Q: What chemical problem does this site on hemerythrin pose for a nanobody?

A: The surface is largely helical, with aromatic rings lying among acidic, basic and small polar side chains. A binder has to cover the rings while leaving the polar groups either paired or in water. All structures and binding effects here are model predictions, and experiments might show something different.

Q: Here are the sequences, numbered sequentially along each chain, without an antibody numbering scheme.

Target: MGKHAIPEPYKWNDSFQVFYDSIDKQHQGLFDGVFAVEKAPGDGGKLAALVKIVGDHFSAEEAMMTAKNYPAFSDHKAKHDEFLGTIKGLSAPVDGKTVDFAKDWLVNHIKEIDFGYKGKL

Starting nanobody: QVQLVETGGGLVQPGGSLKLSCAASGSLFRFMRLGWYRQAPGKQRELVATMGANGKTHSEDSVKGRFTISRDNAKNTVYLQMNSLKPEDTAVYYCNAESIANPSDDYWGQGTQVTVSS

This is the structural model for those sequences.
Amino acid sequence: MGKHAIPEPYKWNDSFQVFYDSIDKQHQGLFDGVFAVEKAPGDGGKLAALVKIVGDHFSAEEAMMTAKNYPAFSDHKAKHDEFLGTIKGLSAPVDGKTVDFAKDWLVNHIKEIDFGYKGKL
Amino acid sequence: QVQLVETGGGLVQPGGSLKLSCAASGSLFRFMRLGWYRQAPGKQRELVATMGANGKTHSEDSVKGRFTISRDNAKNTVYLQMNSLKPEDTAVYYCNAESIANPSDDYWGQGTQVTVSS
């Protein structure tokens, strides 16, 4: 079990706000992407779409950090790279424990790591 | 929960080699950071080597070039290949696994004794 409750149904809500409109919208897309894989675990297209939107989001978020010389950028990017590397190794069908891992990762990453940049980007 | 069991320790002469294995239970092994630590009598446990879930490795200077960490996700197993062993490598070696989703979900094995002595 992760440190933070996983919403049911798995959907972004206001408790995940970081208060940057573009990032909050991208986070909503990540929740939707994980949920789509959960509902169709045999669909390799949905898995590939999730991997793509995760990579695109990480690139956009990292760009905002570097533009502001965010002090914890390197540590933050290391966590992004590790997760992206692991999901790139997945194949459909995606089992339920793997979906639960992705749900946990996203919830905890936003609330434990992303919250660190509130008001600083 | 994840259980870790180390094997492969033993008595070896200086200059010798050993390969430690650590078998993990559960289906989430591939999403864990893996590590080997050691504790010599009267000393604090110290990091030896780590491997991230993405395969990135690190070894401490005292073992760099002599010890190699590796993993086999299909077998849920992490290894430590130890070469050119020295008496100062004598310690109990511990396997560690930590979830990249939840760092508070870390797990330790019971340890395996490595003794380097003539």

Each mutant is compared with the parent sequence, the best design so far. What do the binder substitutions Phe31Glu, Ile100Val and Asp105Ser do?

A: Predicted affinity falls sharply, and no reliable pose emerges. In the parent, Phe31 in CDR1 rests on target Thr86, Leu90, Thr98 and Phe101, while Ile100 in CDR3 meets target Glu82, Phe101 and Trp105. Asp105 only grazes the target. Adding charge and removing carbon probably spoils the packing, though the effects cannot be separated.

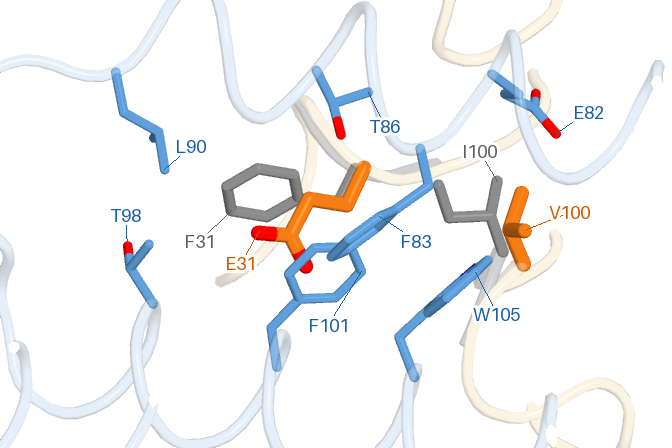
Ile100Val and Phe31Glu, overlaid on the parent's pose near target Phe101 and Trp105, with old side chains gray, new ones orange and target residues blue. Here and below, any dashes link polar atoms that lie close in one sampled model; the discussion ignores those that don't recur across predictions.

Q: What about Ser99Asn, in CDR3?

A: It ranks higher and becomes the parent. Ser99 had no stable contact, whereas the longer asparagine just reaches target Phe101. Binder Leu28 also loses its packing on target Lys97, so the contacts do not clearly explain the gain.

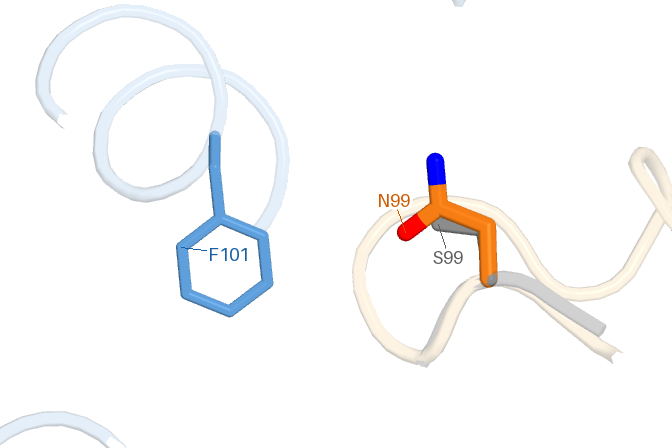
Ser99Asn beside target Phe101.

Q: And Arg33Pro with Asn102Tyr?

A: This mutant ranks far lower, with an uncertain pose. Arg33 in CDR1 formed a salt bridge with target Glu82, and Asn102 in CDR3 hydrogen-bonded to the backbone of target Met1 and lay against Gly2. Proline cannot pair with an acid, and tyrosine may be too bulky.

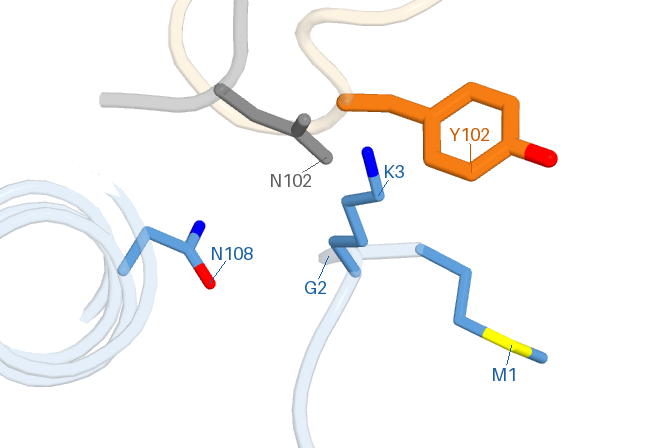
Asn102Tyr, overlaid on the parent's pose, with target Met1, Gly2, Lys3 and Asn108.

Q: How do Arg30Gln and Arg33Asn fare in CDR1?

A: They are expected to reduce affinity. Position 30 makes only glancing contact before and after. Asn33 hydrogen-bonds to target Glu82 in place of the salt bridge, and binder Ala53 and Asn54 lose their hold on that acid. Ile100 gains packing on target Thr86, but apparently too little to compensate.

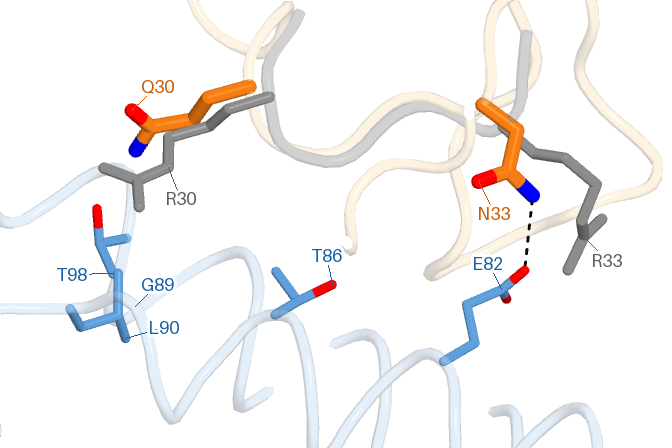
Arg30Gln and Arg33Asn with target Glu82, Thr86 and Thr98.

Q: What follows from Phe31Thr, Gly52Arg and Ala53Tyr?

A: Predicted affinity drops steeply, and the model cannot settle on a pose. Threonine offers much less surface than the Phe31 ring. In CDR2, Gly52 sat near target Glu82 and Ala53 bonded to it through the backbone, an approach that large side chains might obstruct.

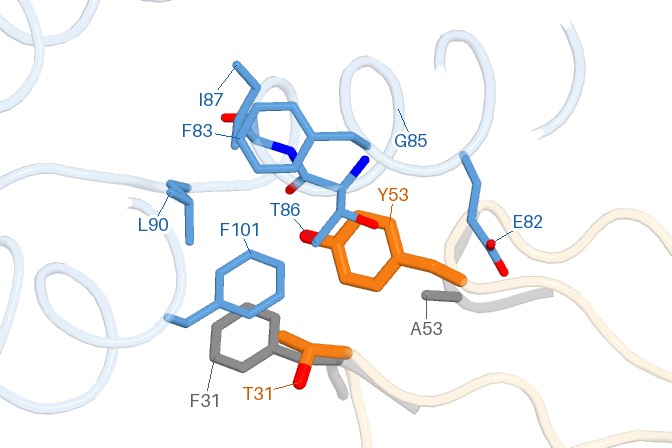
Ala53Tyr and Phe31Thr, overlaid on the parent's pose, near target Glu82, Thr86 and Phe101.

Q: What about Leu28Asp in CDR1, with Pro103Asp and Ser104Thr in CDR3?

A: Predicted affinity rises, and all three are carried forward. Asp28 brushes target Lys97 as leucine did, position 103 stays free, and Thr104 now grazes target Met1 and Gly2. Binder Arg30 gains a salt bridge with target Asp95, while Ser27 loses a hydrogen bond to target Lys97. The new bridge may explain the rise, but no single substitution can be credited.

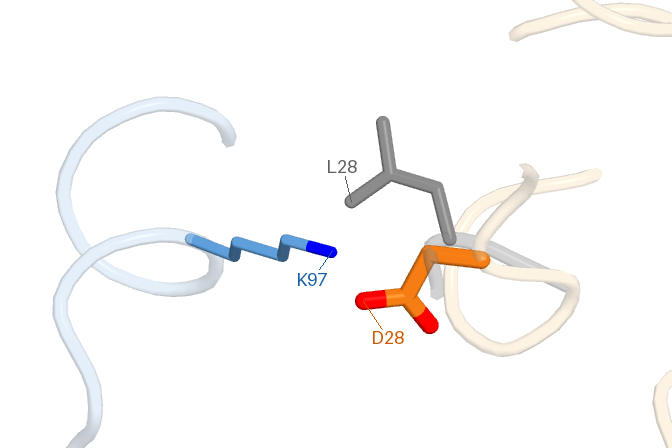
Leu28Asp beside target Lys97.

Q: And Phe31Ala with Ala101Trp?

A: The pair ranks much lower, without a trustworthy pose. Binder Ala101 nestled against target Phe101, Asp104 and Trp105, its backbone bonded to Asn108. Tryptophan probably overfills that space, while alanine at 31 removes the ring covering target Thr86, Thr98 and Phe101.

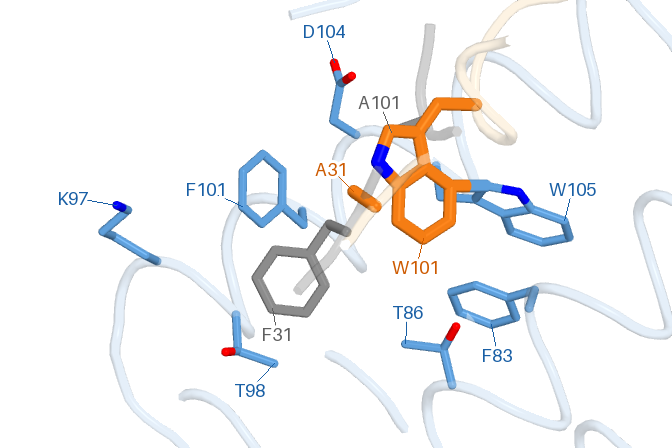
Ala101Trp and Phe31Ala among target Thr98, Phe101, Asp104 and Trp105.

Q: How does Phe31Val do with Gly52Asn and Ala53Gly?

A: A large fall in affinity is predicted, and the pose is unresolved. Valine is hydrophobic but lacks the ring's reach. Beside target Glu82, Asn52 adds bulk and Gly53 removes a packing methyl, so any of the three could contribute.

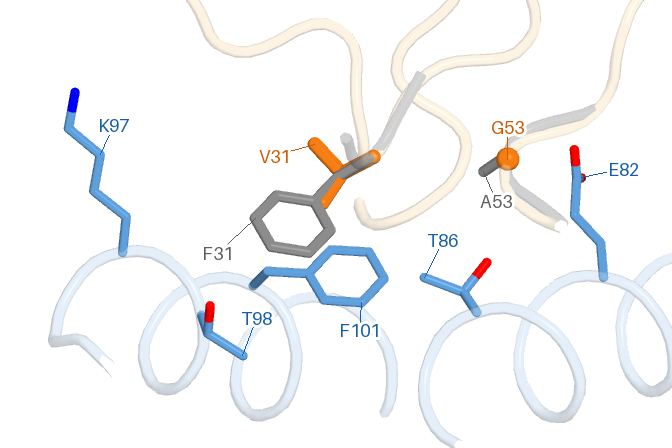
Phe31Val and Ala53Gly, overlaid on the parent's pose, near target Glu82, Thr98 and Phe101.

Q: What happens with Arg30Glu and Arg33Thr?

A: They are expected to reduce affinity greatly, leaving no dependable pose. The arginines paired with target Asp95 and Glu82 respectively, and neither replacement supplies the positive charge those bridges need.

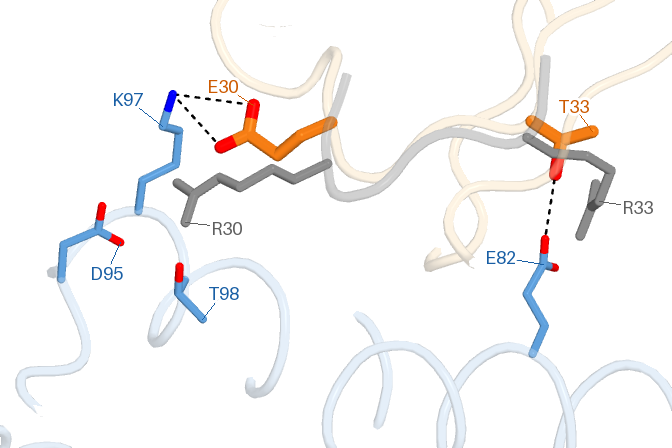
Arg30Glu and Arg33Thr with target Glu82, Asp95 and Lys97.

Q: And Phe31Leu, Gly52Glu and Asp105Glu?

A: This mutant ranks far below the parent, its placement uncertain. Leucine lacks the flat face that Phe31 laid on target Phe101, and Glu52 would bring negative charge near target Glu82. Binder Asp105 had no lasting contact, making it a less likely cause.

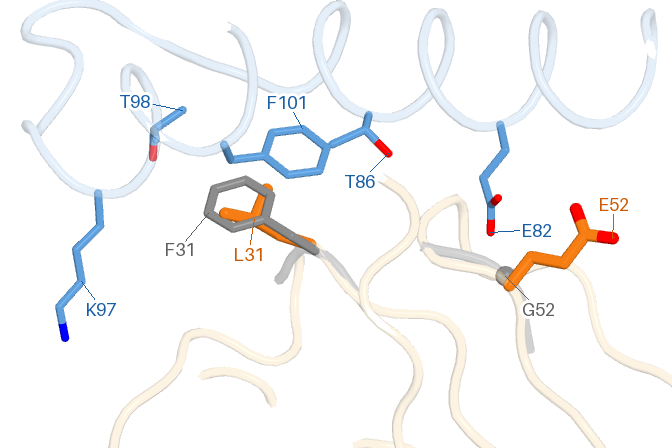
Phe31Leu and Gly52Glu near target Glu82, Thr98 and Phe101.

Q: What do Ile100Tyr and Asp103Asn do?

A: Predicted affinity falls a long way. Tyr100 keeps isoleucine's contacts with target Glu82 and Phe101, adds Phe83 and Trp105, and hydrogen-bonds to Thr86, while binder position 103 stays free. However, binder Ala101 loses its backbone bond to target Asn108, and Ala53 its packing on target Glu82. The larger ring may displace its neighbours, so added contacts need not mean a better fit.

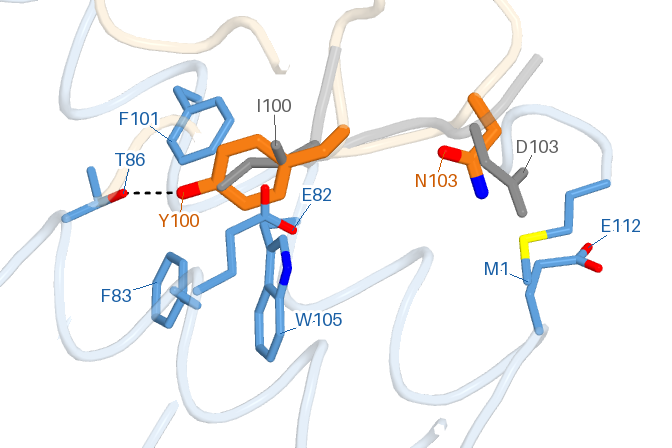
Ile100Tyr and Asp103Asn with target Glu82, Phe83, Thr86, Phe101 and Trp105.

Q: What about Arg30Glu alone?

A: It ranks lower. Glu30 finds a salt bridge with target Lys97, but gives up arginine's bridge to target Asp95 and hydrogen bond to Thr98, apparently a poor trade. The fall was greater alongside Arg33Thr, which suggests that Arg33 matters in its own right.

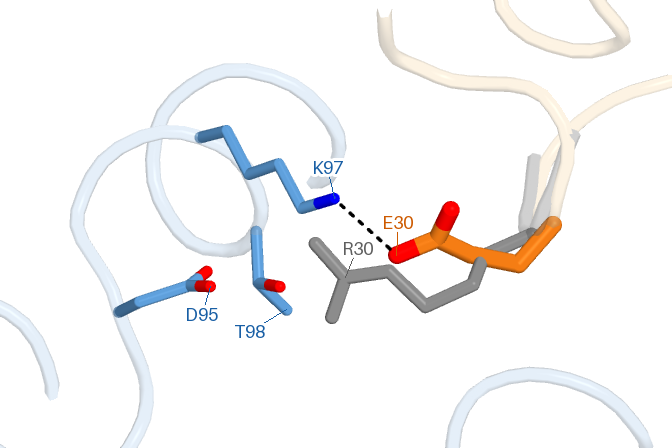
Arg30Glu with target Asp95, Lys97 and Thr98.

Q: And Arg30Ser, Phe31Asp and Asn102Phe?

A: Predicted affinity plunges, and no convincing pose remains. Serine is probably too short to replace Arg30's bonds, and aspartate puts charge where Phe31 packed. Phenylalanine also adds bulk where Asn102 lay against target Lys3.

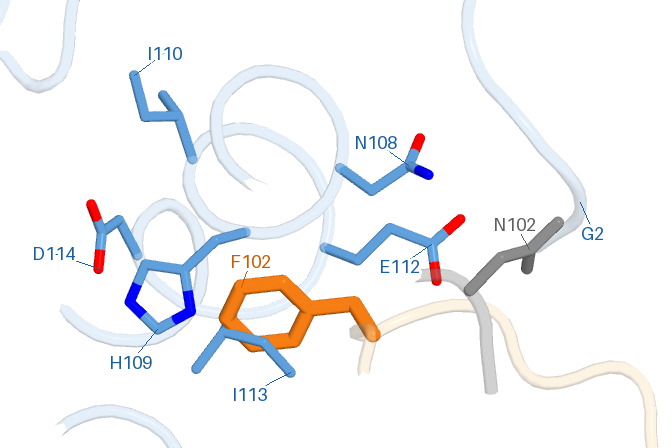
Asn102Phe, overlaid on the parent's pose, near target Gly2, Asn108 and Glu112.

Q: How do Arg33Gln and Asn102Arg compare with the parent?

A: They rank lower. Gln33 only skims target Glu82, losing the salt bridge. Arg102 forms one with target Asp104, but sits near the like charge of target Lys3, which may offset the benefit.

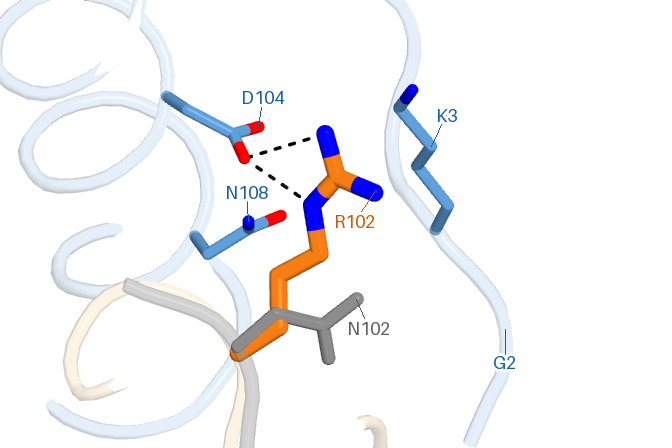
Asn102Arg with target Gly2, Lys3, Asp104 and Asn108.

Q: What does Phe31Tyr do?

A: It is expected to reduce affinity. The ring still rests on target Thr86, Thr98 and Phe101, and a hydrogen bond to Thr98 appears. The contacts do not explain the loss, though stripping water from the hydroxyl may cost more than the bond returns.

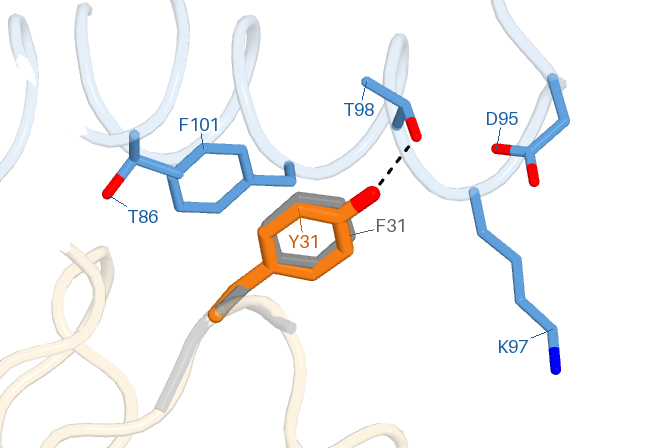
Phe31Tyr with target Thr86, Thr98 and Phe101.

Q: And Asn54Asp in CDR2, with Asp106Gln in CDR3?

A: These are expected to enhance affinity, and both join the parent sequence. Asp54 keeps asparagine's packing on target Glu82 and Gly85 and adds a backbone hydrogen bond to Thr86. That may outweigh its like charge near Glu82 and binder Ala53's lost packing there. Position 106 has no stable contact either way, but an indirect contribution remains possible.

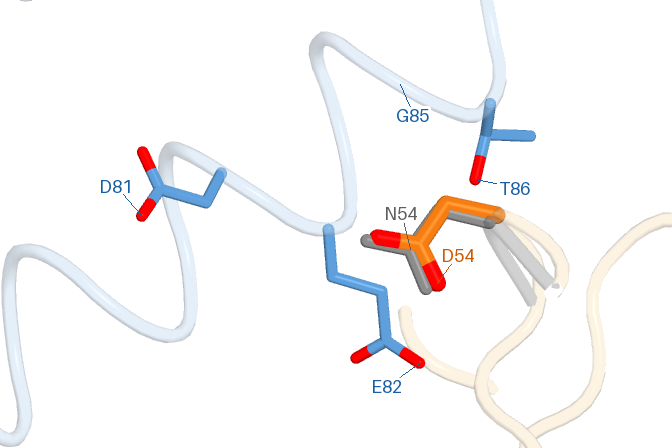
Asn54Asp with target Asp81, Glu82, Gly85 and Thr86.

Q: What about Ile100Leu?

A: Predicted affinity falls. Both isomers pack on target Glu82 and Phe101, so the contacts give no reason. Isoleucine's branching near the backbone may fit the site or support the loop better.

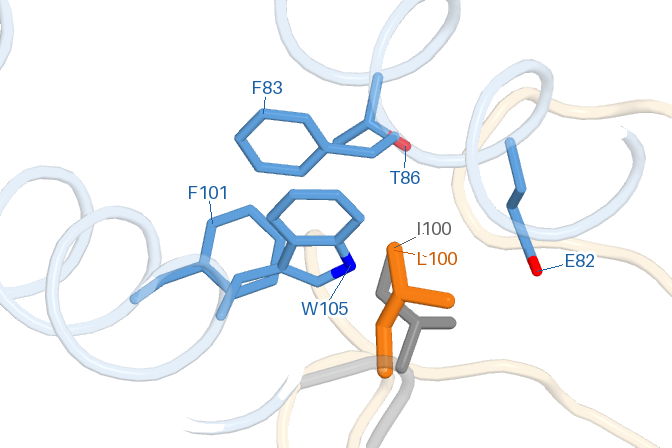
Ile100Leu with target Glu82, Phe101 and Trp105.

Q: And Arg30Leu with Asn99Gln?

A: The mutant ranks much lower. Leu30 drops arginine's bonds to target Asp95 and Thr98, and Gln99 loses the light touch on target Phe101. Binder Asp54's bond to target Thr86 also disappears, suggesting that the disturbance spreads.

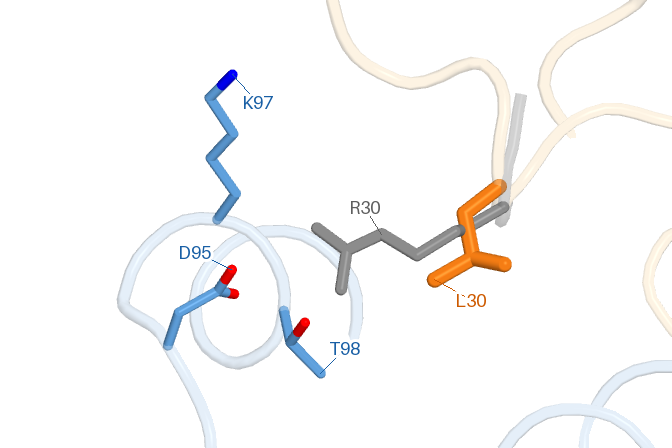
Arg30Leu with target Asp95, Lys97 and Thr98.

Q: Which design is best overall?

A: The one carrying Leu28Asp, Asn54Asp, Ser99Asn, Pro103Asp, Ser104Thr and Asp106Gln. It ranks far higher than the start, with a confidently predicted interface.

Its sequence: QVQLVETGGGLVQPGGSLKLSCAASGSDFRFMRLGWYRQAPGKQRELVATMGADGKTHSEDSVKGRFTISRDNAKNTVYLQMNSLKPEDTAVYYCNAENIANDTDQYWGQGTQVTVSS

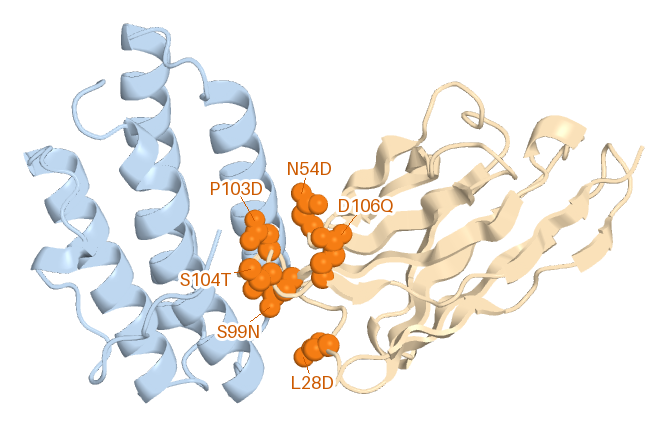
The final complex, with the target pale blue, the binder pale orange and side chains that differ from the start as orange spheres.

Q: What does this target want from a binder?

A: The predictions favor covering target Phe101 with binder Phe31, Ile100 and a small Ala101, whose backbone bonds to target Asn108. Around that core, they favor arginines at binder positions 30 and 33, paired with target Asp95 and Glu82. Binder Ala53 and Asp54 add backbone bonds to target Glu82 and Thr86, and Asn102 rests on target Lys3.

The predicted gains come from substitutions at the margins. Even conservative changes to the core, Phe31Tyr and Ile100Leu, rank lower, and the predictions also disfavor removing either arginine. Bulk at binder positions 52, 53, 101 and 102 looks best avoided, although that evidence comes only from combined substitutions.